# Tuning a minibinder against a DUF7768 domain protein

The target was a DUF7768 domain-containing protein from Actinobacteria bacterium ADurb.Bin444: MKLIYTAGPYRAATPYDVRRNIERARDVAAALWRMGWAVVCPHANSAHLDGVVPEERFLEGDLEMLRRCDALVLIPGWHVSEGSRAEKAEAERHGIPVYVWPHDGAVLAGEVGATP

The starting design was a 93-residue minibinder: MSRVFNLRVGDFSFNLRVFKLPDSRVRLEFSSGREAEFKLNEENKDVLGDMLWDWYYEVVEAGVKSEEEYRELFEQFLRMVVEVYEFLGLEVR

In silico complex, binder last:
């Protein structure tokens, strides 16, 4: 079973836009689950836990989860997200393949052998 | 030079027209009436991906009424993305 990490924007100026970012990330995660990936989606993992620890603790935990994944996929908006850029750099430093949604979507489907 | 790409949901068809323009420019005309024109290369090809994903959402919202339709549309979309990139001479994996 292969494990993939989704990286994309989370923070926004309003709680409404934060929720929108979470929903967009979940849509990509759902597509990856349907393909046969196991998905680490930090947007979905910590969405209701804001404030339990300082934000830096969540970021550290997210990087730890990323380092244990087989792949990282960058989702729309990643190029203007400091967090997503940091995750990309971390994946590259650890030799974890980096893909971009949606144009690498067909390749990602092939990676998990989505056939019986 | 232009080419039409198509997504089908039930009895509905949603078109995207893509134009190859001089000087590495492209123009997109979406079924919703939205248009975009920009310079496109290997370094910024993610911009195209973002626009295609946004359009996919619009098609889902406008046409999908069942899980079967959702699954079939998604498979079409993945293939269409590759075809659009290939038409524009952009590298895909």
């Amino acid at each position: 079973m292969k494990l993939i990490y989704t990286a994309g924007p989370y923070r926004a100026a309003t709680p409404y836009d934060v929720r929108r970012n979470i929903e967009r990330a979940r849509d990509v995660a759902a597509a990856l689950w349907r393909m046969g990936w196991a998905v680490v989606c930090p947007h979905a993992n910590s969405a209701h836990l804001d404030g339990v620890v300082p934000e830096e603790r969540f970021l550290e935990g997210d990087l730890e989860m990323l380092r244990r994944c087989d792949a990282l996929v960058l989702i729309p908006g990643w190029h203007v997200s400091e967090g997503s850029r940091a995750e990309k750099a971390e994946a590259e430093r650890h030799g974890i393949p980096v893909y971009v949604w949606p144009h690498d979507g067909a390749v990602l489907a092939g990676e998990v052998g989505a056939t019986p | 030079m232009s080419r039409v790409f198509n997504l089908r949901v039930g009895d509905f068809s949603f078109n995207l027209r893509v134009f190859k323009l001089p000087d590495s420019r492209v123009r997109l005309e979406f079924s919703s009436g939205r248009e975009a024109e920009f310079k496109l290369n290997e370094e910024n090809k993610d911009v195209l991906g973002d626009m295609l994903w946004d359009w996919y959402y619009e098609v889902v919202e406008a046409g999908v009424k069942s899980e079967e339709e959702y699954r079939e549309l998604f498979e079409q979309f993945l293939r269409m993305v590759v075809e659009v990139y290939e038409f524009l001479g952009l590298e895909v994996r």

The site combined two regions of the target: a helical face running from Arg20 to Met35, and a neighbouring surface that included Pro76 and the stretch from Val98 to Ala109. The binder met it mainly with two helices, the first including residues 46–57 and the second residues 70–85. Every structure here was computed, and each sequence change was judged from the predicted interface, without measurement.

## 1. Phe77Tyr

Phe77Tyr, in the binder's second helix, was predicted to be deleterious. Phe77 had rested against target Pro102, and the variant could not be placed reliably on the target. Tyrosine adds only a hydroxyl, which may have lacked room or a polar partner.

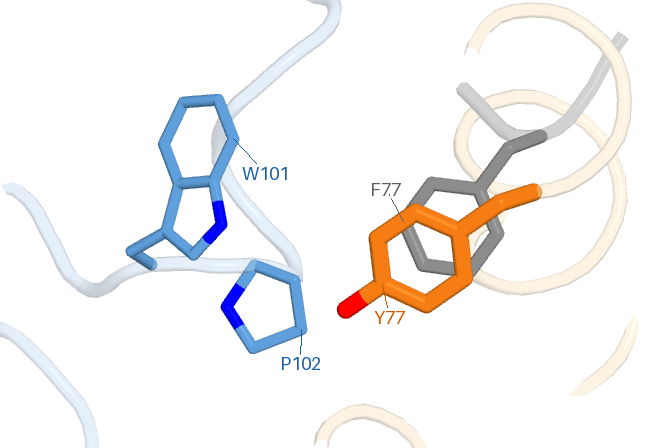
Phe77Tyr beside target Trp101 and Pro102, with the old side chain gray, the new one orange and target residues blue. Only one of the repeated predictions is pictured each time, with dashes for its possible hydrogen bonds; the discussion ignores those that don't recur across predictions.

## 2. Tyr57Arg + Phe74Asn + Phe77His

Predicted affinity was lower with Tyr57Arg + Phe74Asn + Phe77His. The three aromatic rings had touched target Asp27, the Ala31/Met35/Trp101 patch and Pro102, respectively. No dependable complex emerged. Making so much of the interface polar probably cost hydrophobic packing, though no single swap could be blamed.

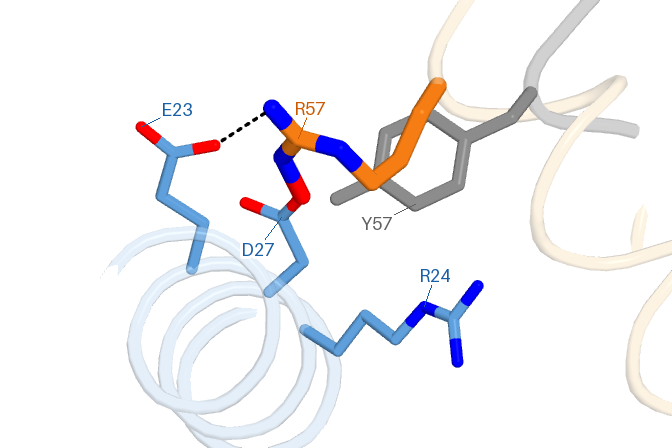
Tyr57Arg with target Glu23, Arg24 and Asp27.

## 3. Val81Thr

The Val81Thr variant was predicted to bind worse. Val81, on the second helix, had leaned on target His103, and with threonine the binding mode became uncertain. The two side chains are similar in shape, so trading a methyl for a hydroxyl was the likely problem.

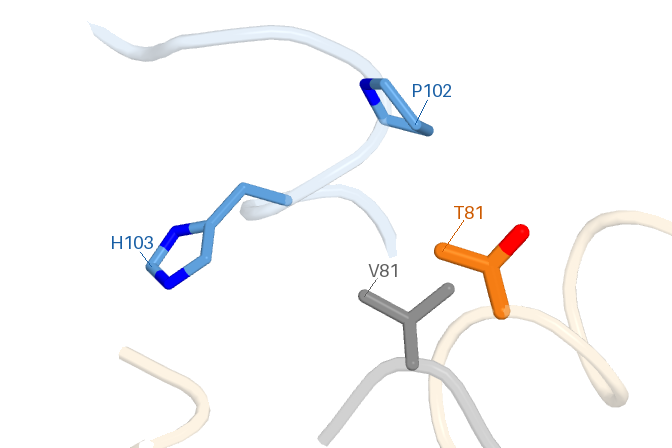
Val81Thr with target Pro102 and His103.

## 4. Leu78Val

The predicted effect of Leu78Val was negative. Leu78 had reached from the second helix to target Gly105, and the variant had no well-defined placement. Glycine offers no side chain to meet a partner halfway, so valine may have been too short.

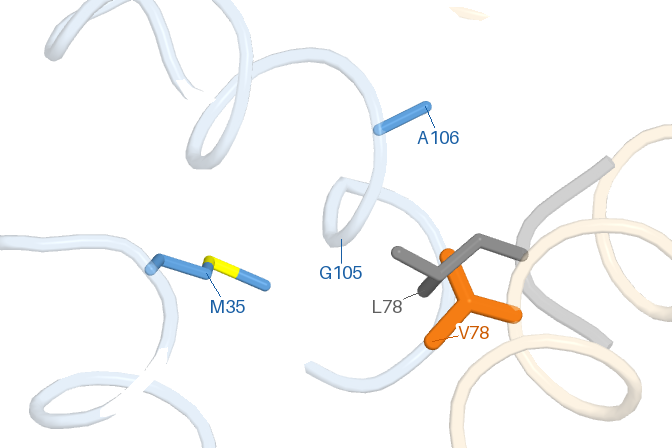
Leu78Val with target Met35, Gly105 and Ala106.

## 5. Phe74Leu

Phe74Leu was predicted to be beneficial and was carried forward. Phe74 had touched target Ala31, Met35 and Trp101, whereas leucine kept only Ala31. Elsewhere, binder Leu78 reached target Trp101 and binder Lys45 reached target His103. A smaller but still hydrophobic side chain may have let the second helix settle more comfortably.

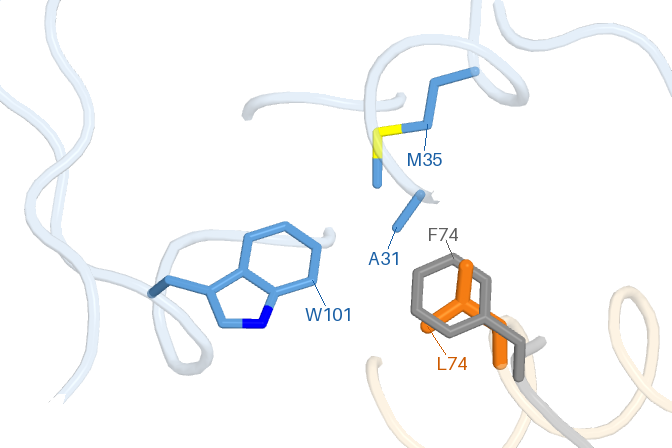
Phe74Leu with target Ala31, Met35 and Trp101.

## 6. Ser32Thr + Trp53Leu + Tyr56His

With Ser32Thr + Trp53Leu + Tyr56His, predicted affinity was much higher, and this became the best design so far. On the first helix, Trp53 had covered target Asp27, Val28, Trp101 and Pro102, while Leu53 lay against Arg24, Val28 and Pro76. His56 donated or shared a hydrogen bond with target Asp27, where Tyr56 had made no lasting contact. Binder loop position 32 had no persistent contact before or after.

The wider interface shifted too. Binder Asp54 gained a salt bridge to target Arg20, Tyr70 hydrogen-bonded to the target's Ala31 backbone, and Arg71 met target Arg34. The two contacts gained in variant 5 disappeared, as did a hydrogen bond from binder Asp46 to target Trp78. Removing the bulky indole may have allowed a closer fit, but this variant could not apportion credit among its swaps.

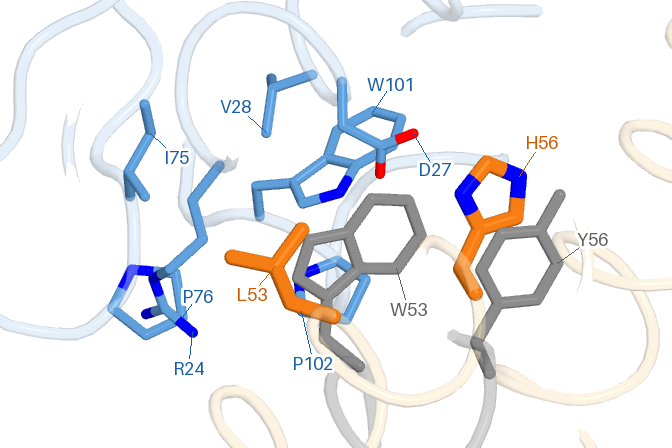
Trp53Leu and Tyr56His with target Arg24, Asp27, Val28, Pro76 and Trp101.

## 7. Asp50Met

Asp50Met was predicted to be strongly damaging. Asp50, on the first helix, had formed a salt bridge with target Arg24 and touched Pro76. Methionine touched both but could not pair with the positive charge, which probably explained the loss. The hydrogen bond from binder His56 to target Asp27 also vanished.

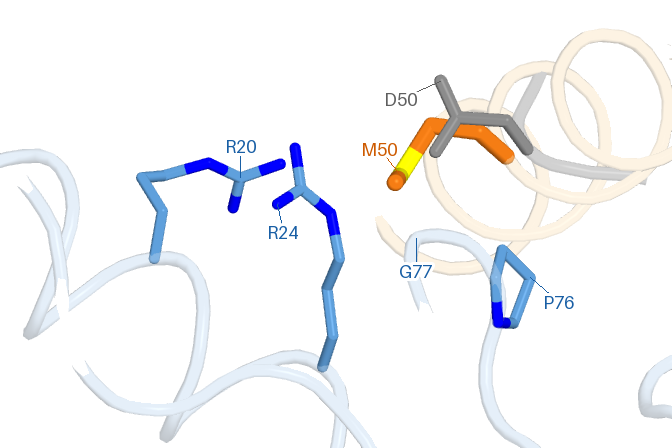
Asp50Met with target Arg20, Arg24 and Pro76.

## 8. Glu61His

Glu61His was predicted to be neutral and was not kept. Neither side chain engaged the target consistently from this first-helix position, so there was apparently little to gain or lose.

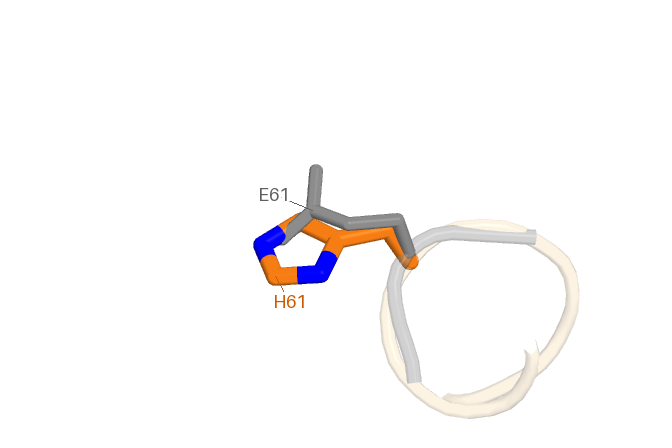
Glu61His, with no target residue near enough to draw.

## 9. Phe77Ile

The Phe77Ile variant was predicted to bind far worse, and its position on the target was unresolved. Isoleucine is hydrophobic but lacks the flat face that Phe77 had presented to target Pro102. Together with variant 1, this suggested a need for a ring without polar groups.

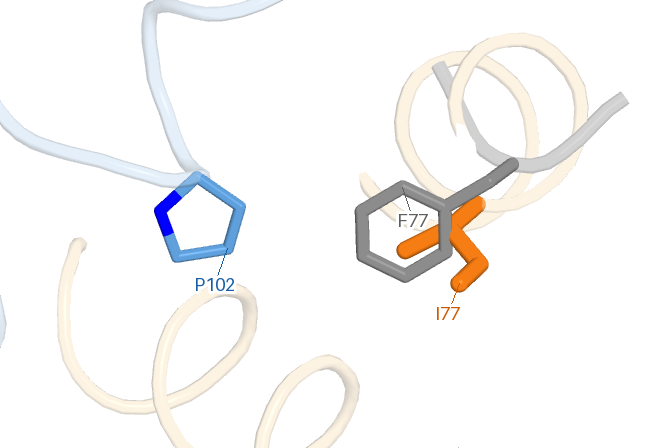
Phe77Ile near target Pro102, laid onto the earlier design's pose.

## 10. Tyr57Asn + Leu78Thr + Glu91Gln

Predicted affinity was much lower for Tyr57Asn + Leu78Thr + Glu91Gln. Tyr57 had contacted target Glu23 and Asp27, Leu78 had contacted target Met35 and Gly105, and the backbone of loop residue Glu91 had hydrogen-bonded to target His103. The variant gave no trustworthy complex. Glutamine keeps the same backbone, so the two smaller, polar replacements were the likelier causes, though neither was tested alone.

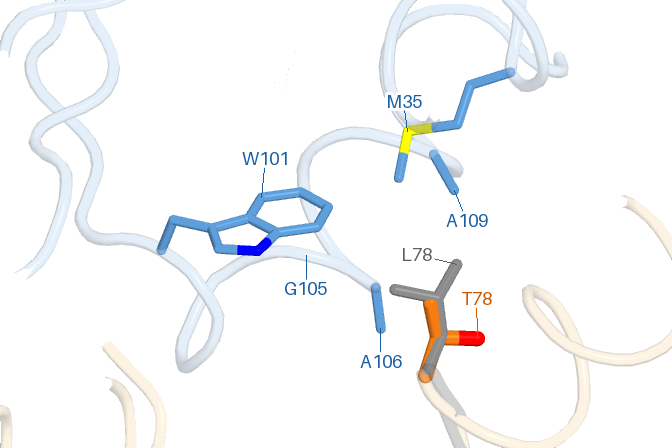
Leu78Thr near target Met35, Trp101 and Gly105, laid onto the earlier design's pose.

## 11. Asp54Ile

Asp54Ile had a large negative predicted effect. From the first helix, Asp54 had formed salt bridges with both target Arg20 and Arg24, which isoleucine only grazed. As at position 50, a hydrocarbon seemed a poor substitute for a carboxylate facing arginines.

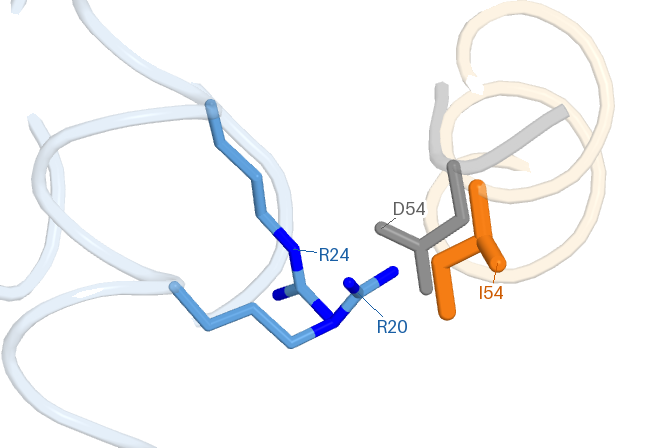
Asp54Ile with target Arg20 and Arg24.

## 12. Arg71Tyr

Arg71Tyr was predicted to be highly deleterious. Both side chains lay against target Arg34 from the second helix, so that contact did not explain the result. Elsewhere, binder His56 and Tyr70 lost their hydrogen bonds and Leu74 left target Arg34, while binder Leu53 and Leu78 reached target Trp101 and Asp50 paired with target Arg20. The rigid ring may have nudged the binder into a poorer arrangement.

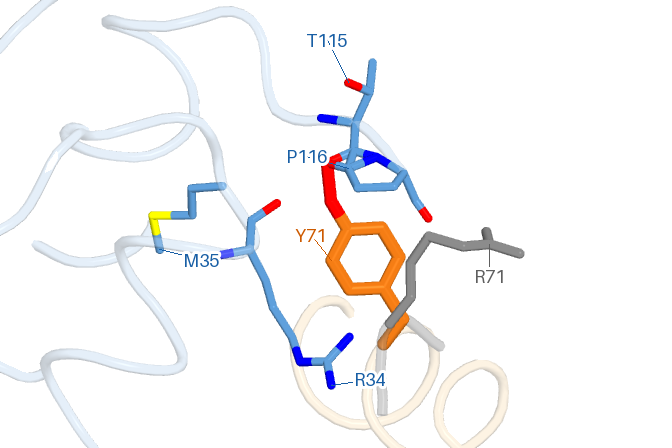
Arg71Tyr with target Arg34, Met35, Thr115 and Pro116.

## 13. Tyr57Ile

The Tyr57Ile variant was predicted to bind better and became the best design so far. Tyrosine had contacted target Glu23 and Asp27, while isoleucine sat against Arg24 and Asp27. Binder Leu53 also reached target Asp27. A compact hydrophobe may have fitted better against the carbon portions of these charged side chains. The gain came despite binder Glu61 now lying near the like-charged target Glu23.

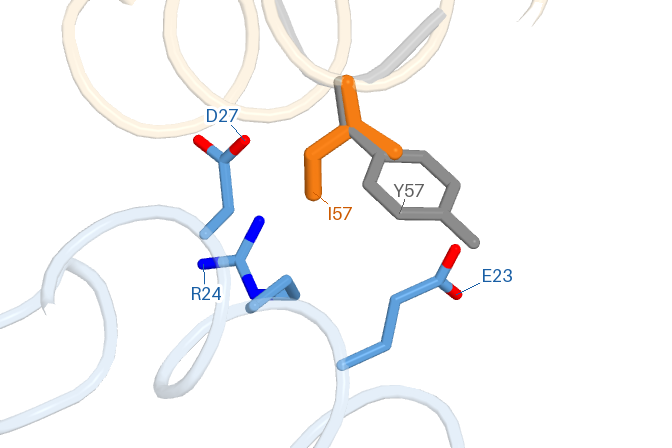
Tyr57Ile with target Glu23, Arg24 and Asp27.

## 14. Asp50Met

On this background, Asp50Met again left predicted affinity far lower. Asp50 had still paired with target Arg24 and touched Pro76, and this time the methionine variant could not be positioned with confidence. The repeat strengthened the inference that the negative charge mattered.

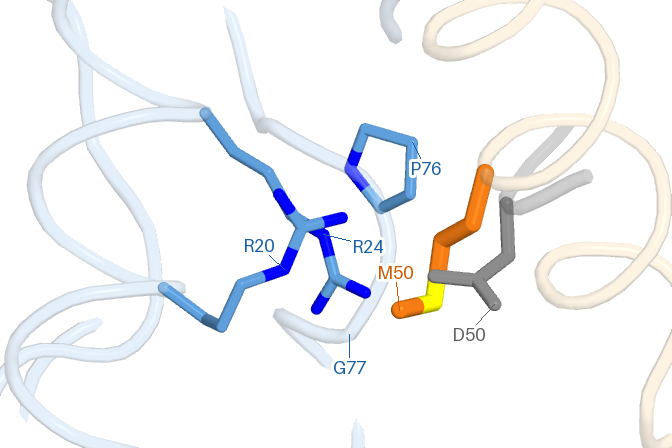
Asp50Met with target Arg20, Arg24 and Pro76.

## 15. Asp50Asn + Leu53Pro + Asp54Ser

Asp50Asn + Leu53Pro + Asp54Ser was predicted to be severely damaging, with no reliable binding mode. The swaps removed both carboxylates facing the target's Arg20/Arg24 pair, along with the leucine touching target Arg24, Asp27, Val28 and Pro76. Proline also tends to break helices. Any of these changes could have contributed.

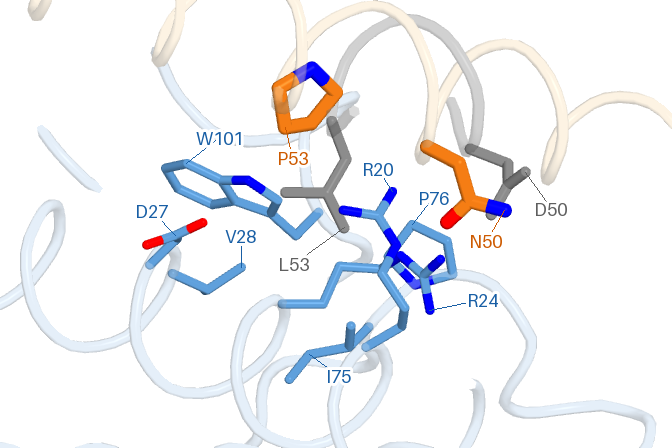
Leu53Pro and Asp50Asn with target Arg20, Arg24, Asp27, Val28 and Pro76.

## 16. His56Tyr

The predicted effect of His56Tyr, which restored the starting residue, was negative. The hydrogen bond to target Asp27 was lost, and tyrosine found no stable partner. Binder Leu53 also left target Asp27, and binder Arg71 left target Arg34. This isolated one swap from variant 6 and suggested that histidine helped in its own right, probably by placing a ring nitrogen at the right distance from the carboxylate.

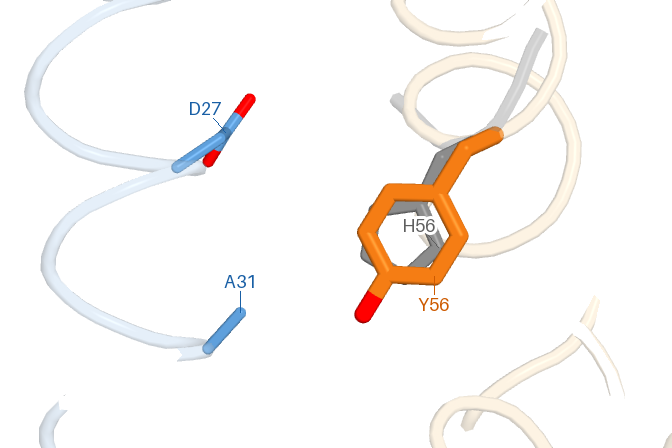
His56Tyr with target Asp27 and Ala31.

## 17. Asp50Met + Glu75Pro + Val81Thr

The variant carrying Asp50Met + Glu75Pro + Val81Thr was predicted to bind much worse, and no convincing complex formed. Asp50 had paired with target Arg24, and Val81 had by now rested on target Pro102. Both swaps had been unfavorable alone. Binder Glu75 had no regular target contact, but proline there could have distorted the second helix.

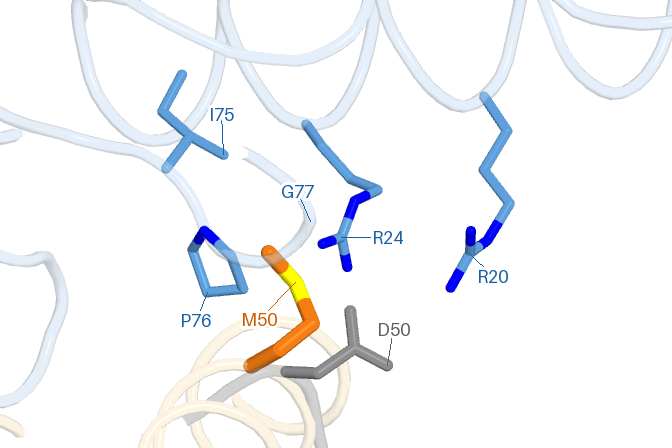
Asp50Met near target Arg20, Arg24 and Pro76, laid onto the earlier design's pose.

## The final design

Variant 13 was the best overall, carrying Ser32Thr + Trp53Leu + Tyr56His + Tyr57Ile + Phe74Leu. Its interface was modelled with confidence, and its predicted affinity was far higher than that of the starting design.

Final sequence: MSRVFNLRVGDFSFNLRVFKLPDSRVRLEFSTGREAEFKLNEENKDVLGDMLLDWHIEVVEAGVKSEEEYRELLEQFLRMVVEVYEFLGLEVR

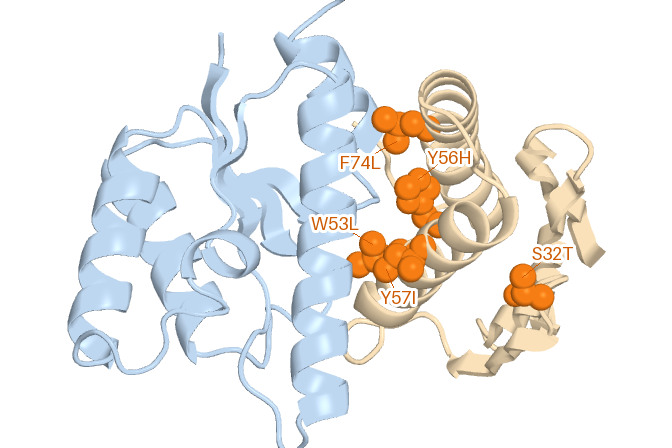
The final complex, with the target pale blue, the binder pale orange and side chains that differ from the start as orange spheres.

## What the predictions favored at this target

On the binder's first helix, the predictions favored carboxylates at 50 and 54, facing the target's Arg20/Arg24 pair, and histidine at 56 to hydrogen-bond with target Asp27. Compact hydrophobes suited 57 and apparently 53, although Leu53 was never introduced alone. Position 61 was indifferent to the one swap tried.

On the second helix, they favored leucine at 74 against target Ala31 and Arg34, phenylalanine at 77 and valine at 81 against target Pro102, and leucine at 78 reaching target Met35 and Gly105. Arginine at 71 was preferred to tyrosine despite the like charge of target Arg34. Binder Asp46, Tyr70, Tyr85 and Arg93 also made contacts but were never varied.

The predictions argued against replacing the two acids with hydrophobes, adding hydroxyls at 77 or 81, removing the ring at 77 and shortening 78. Helix prolines appeared only in poorly scoring combinations, so avoiding them rested mainly on general chemistry. Overall, this target seemed to want acids at its arginine pair and nonpolar side chains of just the right size alongside them.